Reading a minibinder interface on a RelE/ParE family toxin

The target is a RelE/ParE family toxin from a type II toxin-antitoxin system of Micrococcaceae. Its binding site is mainly helical surface, bordered by strands and loops.

Target sequence: MADQVKRQWRWYSPRNEGQPVAKRELLDLPKHGQGALIAAMKRYSTGSERSGEVKPIEDHLMELRTQVGNDPFRLIFFRDTPVHAIALHVFYKNQKKLPRQNKKIAKDRLKTWRQAHRDDVDTRD

Starting binder, 66 residues in three helices: DPDDEEGWRAFKKALFDFLKSRAKRRGIKVSDEAIRKEVETKLKAYEKGGEEIKAKLIDEFLNDDN

The two are predicted to dock like this:
């Protein structure tokens, strides 16, 4: 009996303490990119994402897509469980960078996450 | 400045909408003005904070319970 969508965000990090790598990527964005992506992440956590804001990329990967003026900001994630969304990679979409580099980073991190957390997944946070 | 504030305005609105919805779910009567003040307080703490404070506030906002 779910009155509303409730998802919880987790951040990709190799099994180290300290700031997760994906969260550091968000904090490295300019202020307007941080704000836009945090807002989009909150909307997703409550099931109120806007049209076109969430797109599947391939297999299990999904992307939050935001635009502030001419500045596109992206977050690639996957749904580990019905409740947990794992932020894998955050970036400013730069047309000088090859489009496949960001997807490869996310795919490699997904693989690492699954290997590190297969046996250690906490079903209760 | 309006150009730099569009993404920040989105952040403010998301926080406002969440706090208003949470108060309603909890049966707490709160004015829009009180909610706006809380939003401004939280965003000022975010802007002033170093990386560790920002990281903590992001998680609190994203994963806040009703």
């Amino acid at each position: 009996m779910a009155d509303q969508v409730k998802r919880q965000w987790r951040w990709y990090s190799p099994r180290n303490e300290g700031q997760p790598v994906a969260k550091r990527e968000l904090l490295d964005l300019p202020k307007h990119g941080q704000g836009a992506l945090i807002a989009a992440m909150k909307r997703y956590s409550t099931g109120s994402e806007r049209s076109g804001e969430v797109k599947p990329i391939e297999d299990h990967l999904m992307e939050l897509r935001t635009q502030v003026g001419n500045d596109p900001f992206r977050l690639i994630f996957f749904r580990d469980t019905p409740v947990h969304a794992i932020a894998l990679h955050v970036f400013y979409k730069n047309q000088k960078k090859l489009p496949r580099q960001n997807k490869k980073i996310a795919k490699d991190r997904l693989k690492t996450w699954r290997q590190a957390h297969r046996d250690d997944v906490d079903t209760r946070d | 400045d309006p150009d730099d504030e569009e993404g920040w305005r989105a952040f403010k609105k998301a926080l406002f909408d969440f706090l208003k919805s949470r108060a309603k779910r909890r049966g707490i009567k709160v004015s829009d003005e009180a909610i706006r003040k809380e939003v401004e307080t939280k965003l000022k703490a975010y802007e002033k904070g170093g990386e560790e404070i920002k990281a903590k506030l992001i998680d609190e906002f994203l994963n806040d319970d009703n």

All structures and binding effects here are computed, not measured. Edits are always in the binder, and each mutant is built on the current lead, initially the starting binder.

How does the mutant Glu5Asn, Phe18Leu, Glu51Asp, Asn66Asp compare with the current lead?

Prediction: It probably matches it, so the lead stays. Asp51 keeps glutamate's salt bridge to target Arg24 and its contact with Leu27. Asn5 picks up target His32, while the smaller Leu18 only grazes target Lys42. Gains and losses may cancel.

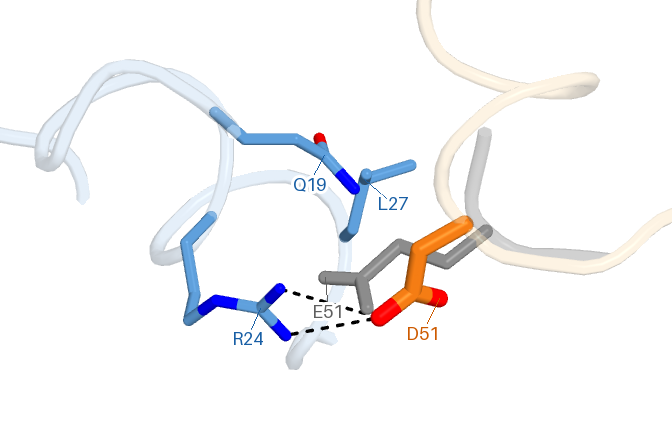
Glu51Asp near target Gln19, Arg24 and Leu27, with the old side chain gray, the new one orange and target residues blue. Dashes in these pictures mark polar contacts in a single prediction; the text follows the consensus of the predictions, so the two can differ.

What is the expected effect of Gly7Asn with Tyr46Arg?

Prediction: Binding is expected to diminish greatly. Tyr46, on helix 2, hydrogen-bonds to target Gln34 and rests against Ile38; arginine holds neither contact. Asn7 reaches target Val68, but losing a ring that supplies both packing and a polar partner plausibly matters more.

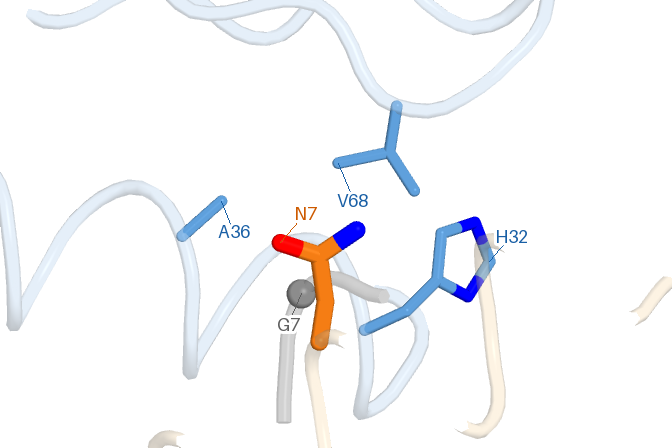
Gly7Asn near target His32, Ala36 and Val68.

Are Asp4Glu and Glu5Phe worth making?

Prediction: Not for binding; little change is expected. In the binder's opening loop, the longer Glu4 forms a salt bridge with target Lys31 and leans on His32. Phe5, like the glutamate before it, finds no stable partner. Extra contacts from this loop seem to count for little.

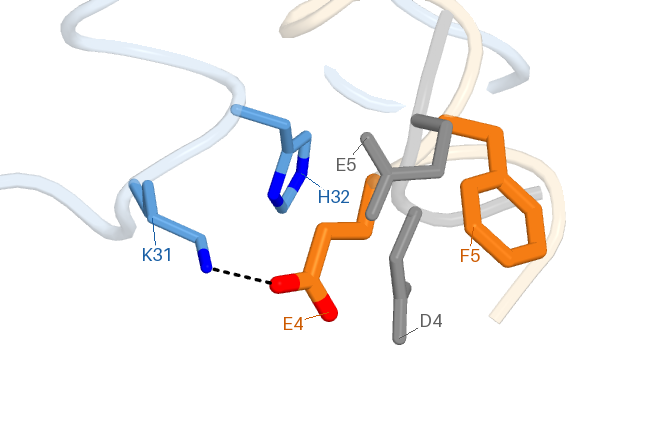
Asp4Glu and Glu5Phe near target Lys31 and His32.

Would swapping the current lead for Gly7Leu, Glu51Asp, Ala55Leu, Phe61Glu improve it?

Prediction: No, a large setback is predicted. On helix 3, Glu61 keeps the backbone hydrogen bond to target Lys42 but loses phenylalanine's packing against Ile38 and Lys42. Putting a charge on this greasy surface may be costly. Leu7 gains target His32 and Leu55 gains Gln19 and Leu27, without rescuing the mutant.

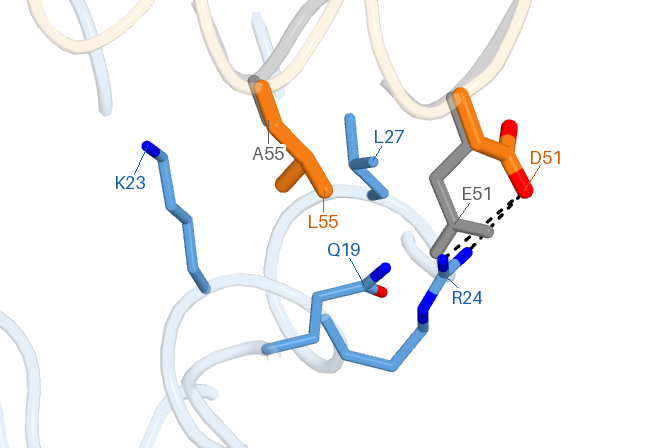
Ala55Leu and Glu51Asp near target Gln19, Lys23, Arg24 and Leu27.

Does the mutant Tyr46His, Asp64Tyr gain or lose affinity?

Prediction: It loses a great deal of modelled affinity. Histidine is aromatic but shorter than tyrosine, and keeps neither target Gln34 nor Ile38. Binder Glu47 also loses its salt bridge to target Lys31. A new backbone hydrogen bond between Tyr64 and target Lys42 apparently cannot compensate.

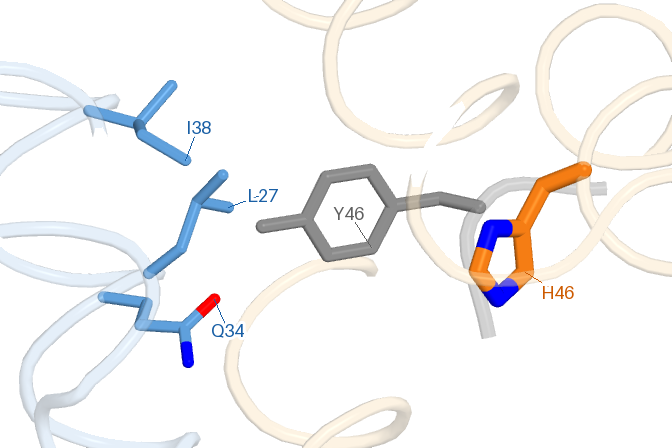
Tyr46His near target Leu27, Gln34 and Ile38.

How do Glu52Ser and Asp65Glu affect the binder?

Prediction: The mutant probably performs like the current lead, which stays. Position 52 merely brushes target Gln19 with either side chain. In the tail, Asp65 grazes target Lys6, whereas Glu65 lies against Val5. Both positions look peripheral.

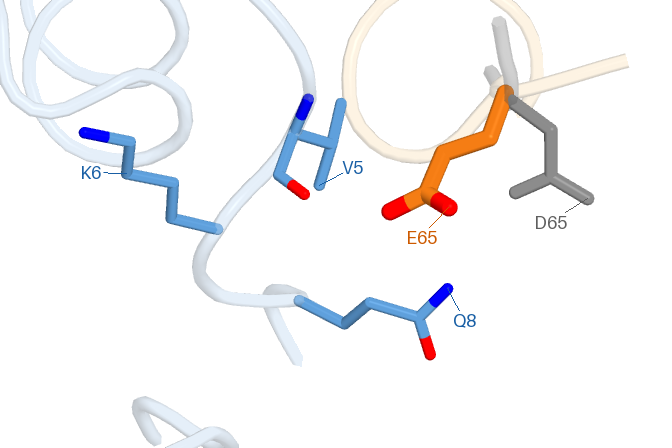
Asp65Glu near target Val5, Lys6 and Gln8.

What should Glu47Asp, Glu52Gln, Asp59Gln and Asp64Glu do to binding?

Prediction: They are expected to have little effect, leaving the lead unchanged. Asp47 preserves the salt bridge to target Lys31. Gln59 replaces aspartate's salt bridge to target Lys23 with a hydrogen bond, keeps Trp11 and adds the Trp9 backbone. Glu64 gains a backbone hydrogen bond to target Lys42. These polar exchanges appear roughly equivalent.

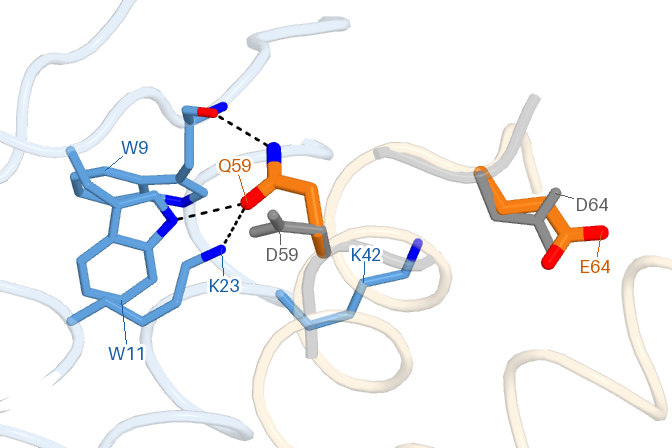
Asp59Gln and Asp64Glu near target Trp9, Trp11, Lys23 and Lys42.

Is the combination Asp4Tyr, Phe11Leu, Tyr46Gln, Ile58Leu worthwhile?

Prediction: Probably not; binding is predicted to fall sharply. Gln46 can form hydrogen bonds, yet holds neither of tyrosine's partners. Leu11 leaves target Gly35 and only skims Ile38, while Leu58 trades target Leu27 for Trp11 and Lys23. Tyrosine loss is a recurring suspect, although four simultaneous edits prevent firm blame.

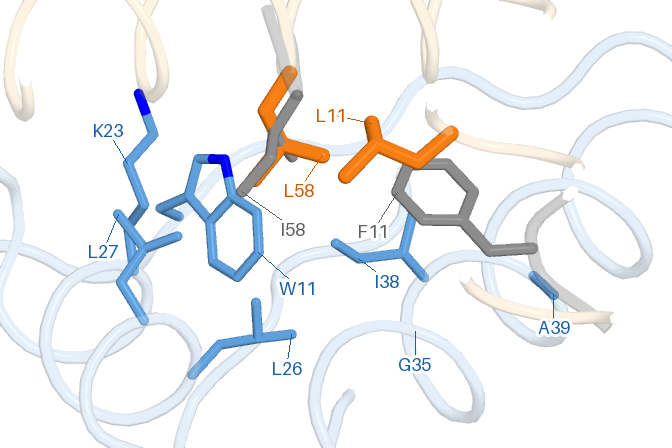
Ile58Leu and Phe11Leu near target Trp11, Lys23, Leu27, Gly35 and Ile38.

Would Glu47Arg with Ala55Val improve on the current lead?

Prediction: No, a setback is expected. Arg47 replaces the salt bridge to target Lys31 with two positive charges close together. Val55 still sits against target Lys23 but loses alanine's backbone hydrogen bond to it. Either change could contribute.

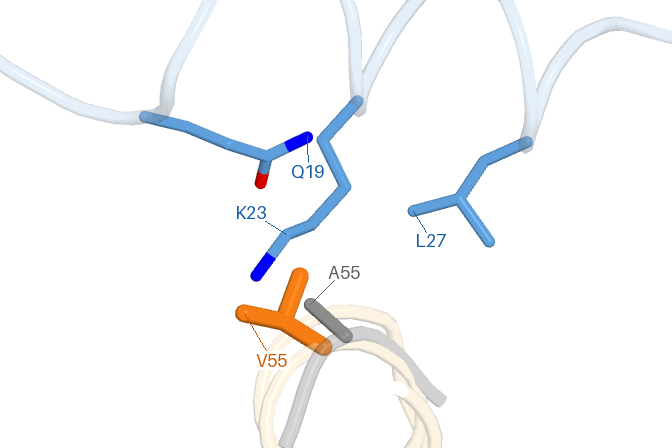
Ala55Val near target Gln19, Lys23 and Leu27.

Is affinity gained or lost with Glu5Ser and Asp59Glu?

Prediction: Computed affinity rises, and this mutant becomes the current lead. Glu59 keeps aspartate's hydrogen bond to target Trp11 and salt bridge to Lys23, while Ser5 just brushes His32. Elsewhere, binder Asp3 gains a salt bridge to target Lys31. The edited residues' own contacts do not clearly explain the gain.

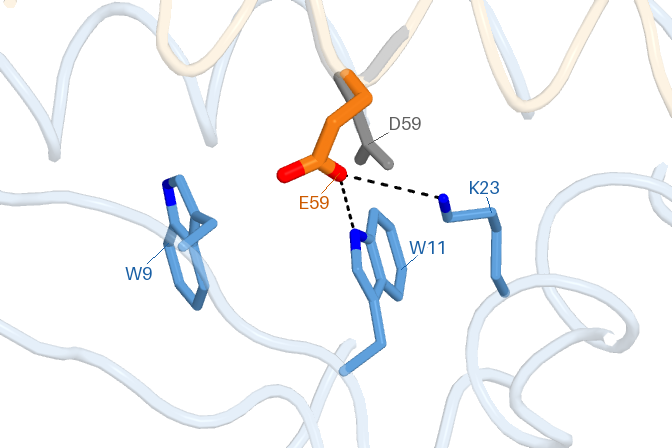
Asp59Glu near target Trp9, Trp11 and Lys23.

How does Ser5Thr, Glu6Ile, Phe18Tyr, Tyr46Leu measure up?

Prediction: It probably falls far short of the current lead. Ile6 settles against target Val68, and Tyr18 retains Lys42. Leu46, however, cannot make tyrosine's hydrogen bond to target Gln34, and neighboring Glu47 lets go of Lys31. Hydrophobic character alone seems insufficient at position 46.

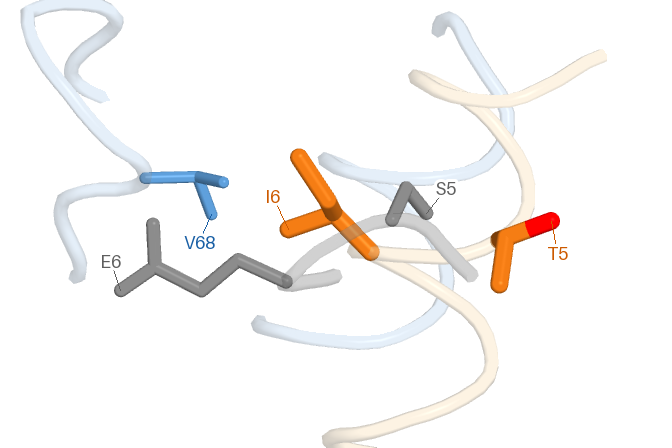
Glu6Ile and Ser5Thr near target Val68, with the old binder laid onto the new pose.

What effect is expected from Phe11Leu with Glu47Arg?

Prediction: They are expected to enhance binding, and both carry forward in the new lead. On helix 1, Leu11 keeps phenylalanine's contacts with target Gly35 and Ile38 and adds Ala39, while binder Tyr46 regains Ile38. Arg47 gives up the salt bridge to target Lys31, so improved packing is a plausible explanation. Both edits appeared earlier in weaker mutants, which shows how little a combination reveals about each member.

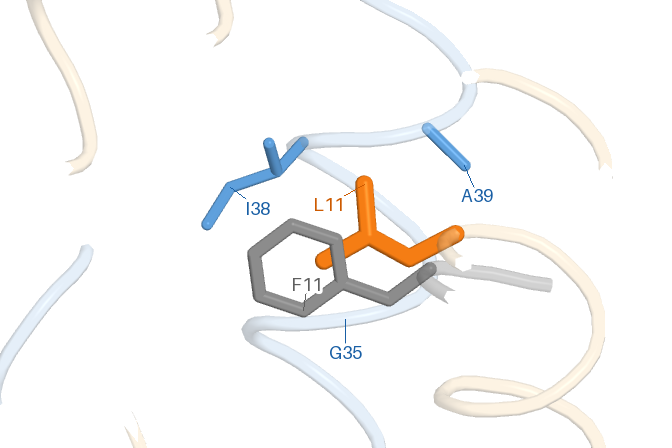
Phe11Leu near target Gly35, Ile38 and Ala39.

Is it worth trying Ser5Phe, Ala10Gly, Leu11Gln and Glu59Asp together?

Prediction: Probably not; a steep fall in binding is predicted. The mutant cannot be placed reliably on the target, so its contacts are unknown. Glutamine may be too polar for the patch Leu11 covered, and glycine may loosen helix 1.

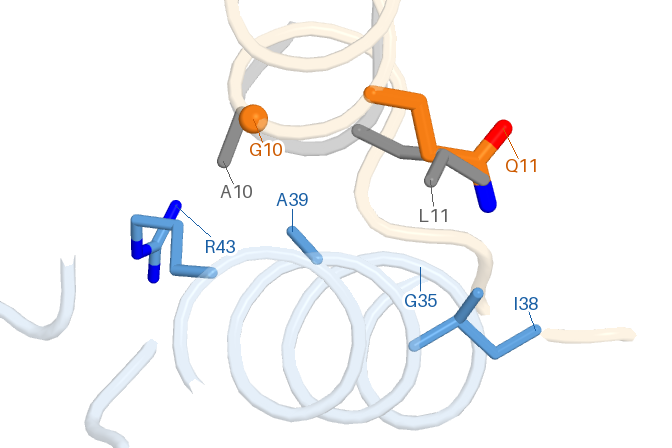
Leu11Gln and Ala10Gly near target Gly35, Ile38, Ala39 and Arg43, with the mutant laid onto the earlier design's pose.

Would switching to Asp4Asn, Trp8Met, Glu51Asp, Phe61Leu be an improvement?

Prediction: Yes, an improvement is predicted, and all four edits enter the current lead. Asp51 touches target Leu27, giving up glutamate's salt bridge to Arg24 but also escaping the like charge of Asp28. Leu61 shifts its packing from target Ile38 to Lys42. Met8 stays against target Lys31 without tryptophan's hydrogen bond, and position 4 remains unengaged. Reduced repulsion may help, but no edit can be credited alone.

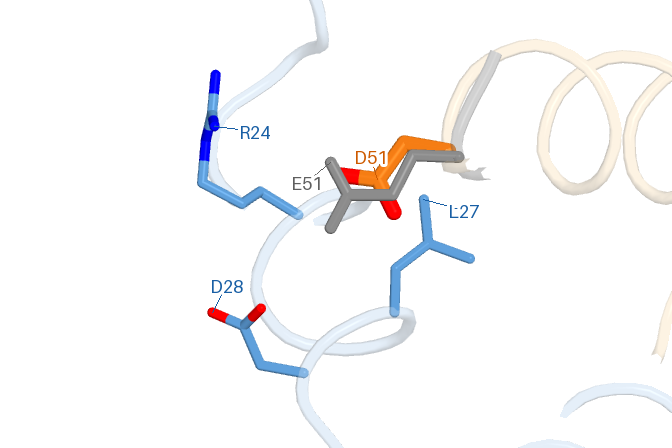
Glu51Asp near target Arg24, Leu27 and Asp28.

Do Ala14Ile and Leu62Tyr raise or lower affinity?

Prediction: They lower modelled affinity greatly. Ile14 adds target Lys42 to Ala39. Tyr62 keeps leucine's contacts with target Trp9, Met41 and Lys42 and adds a hydrogen bond to the Ile38 backbone. However, binder Phe18 and Leu61 stop packing against target Lys42, and binder Asn63 loses its hydrogen bond to target Trp9. The added bulk may displace its neighbors.

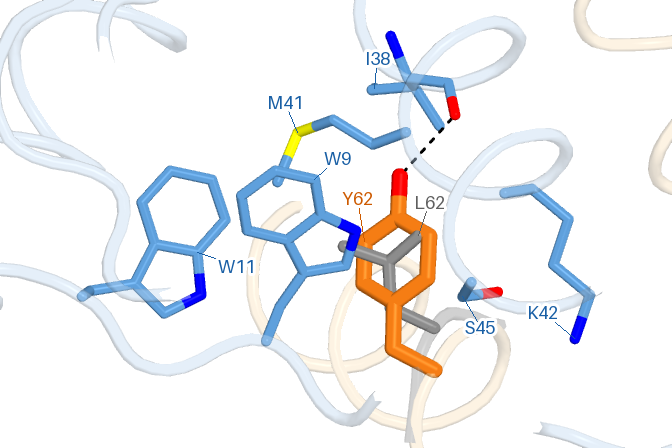
Leu62Tyr near target Trp9, Ile38, Met41 and Lys42.

How does Ala10Phe with Asp51Arg compare with the current lead?

Prediction: It probably underperforms by a wide margin. Arg51 keeps target Leu27 and even gains a salt bridge to Asp28. Phe10, like alanine, only skims the target, and binder Leu11 loses target Gly35. The ring may disturb how helix 1 sits, though the contacts leave so large a drop unexplained.

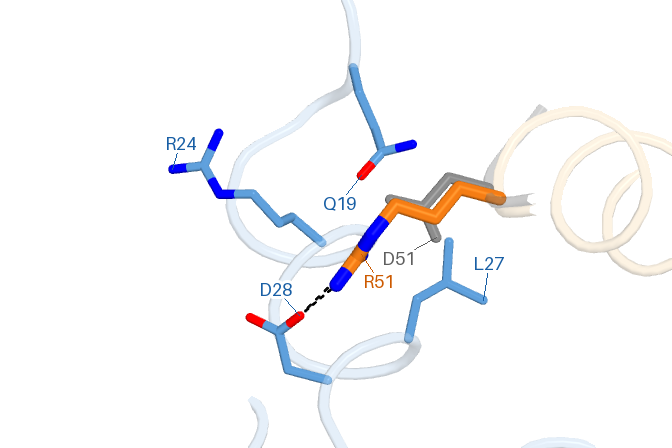
Asp51Arg near target Gln19, Arg24, Leu27 and Asp28.

What is the expected effect of Ser5Tyr with Ala10Ile?

Prediction: Binding is expected to diminish sharply. Tyr5 loses serine's light touch on target His32. Ile10 gains target Ala36, while binder Leu61 slips from target Lys42 to Ile38. These shifts explain little, but alanine favors helices more than isoleucine, phenylalanine or glycine does, which may matter here.

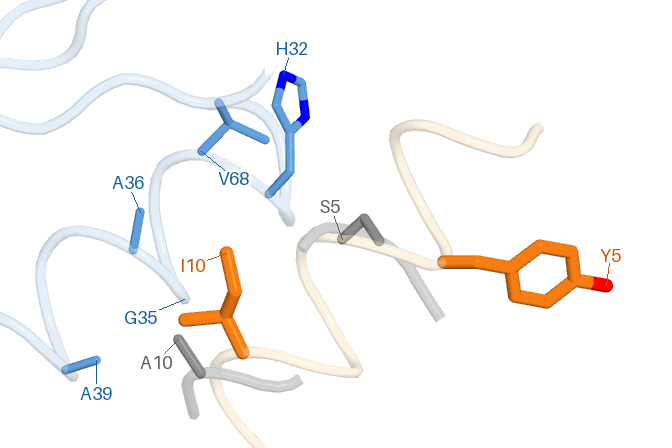
Ala10Ile and Ser5Tyr near target His32, Gly35, Ala36, Ala39 and Val68.

The best design overall carries Asp4Asn, Glu5Ser, Trp8Met, Phe11Leu, Glu47Arg, Glu51Asp, Asp59Glu and Phe61Leu. It is predicted to bind far better than the starting binder, with a confidently modelled interface.

Final sequence: DPDNSEGMRALKKALFDFLKSRAKRRGIKVSDEAIRKEVETKLKAYRKGGDEIKAKLIEELLNDDN

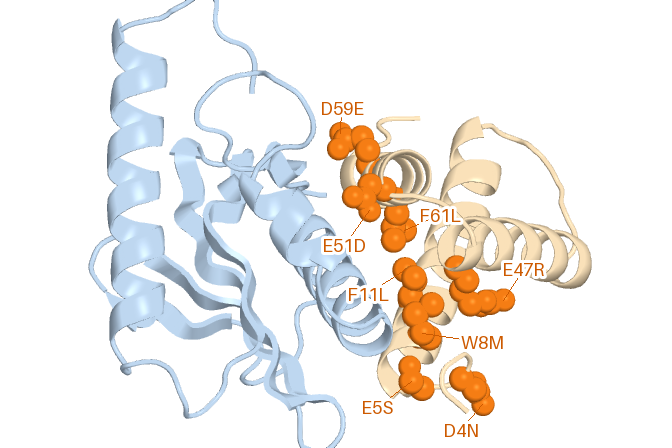
The final complex, with the target pale blue, the binder pale orange and side chains that differ from the start as orange spheres.

The predictions favor nonpolar cover for target Gly35, Ile38 and Ala39, supplied by binder Leu11, Ala14 and Ile58. They also favor Phe18 and Leu61 against target Lys42, Leu62 against Trp9 and Met41, and Met8 against Lys31. Binder Tyr46 appears central, joining a hydrogen bond to target Gln34 with packing on Ile38; every mutant replacing it fares far worse, although each carries other edits. Around the edges, binder Asp51 and Lys54 rest on target Leu27, and polar Asn63 and Asp65 engage the strand at Gln8 and Trp9.

The predictions argue for keeping alanine at binder position 10 and, more tentatively, for avoiding polar side chains at 11 and 61 or extra bulk at 14, 55 and 62. Added contacts and salt bridges do not reliably improve predicted binding, so preserving the central fit comes first.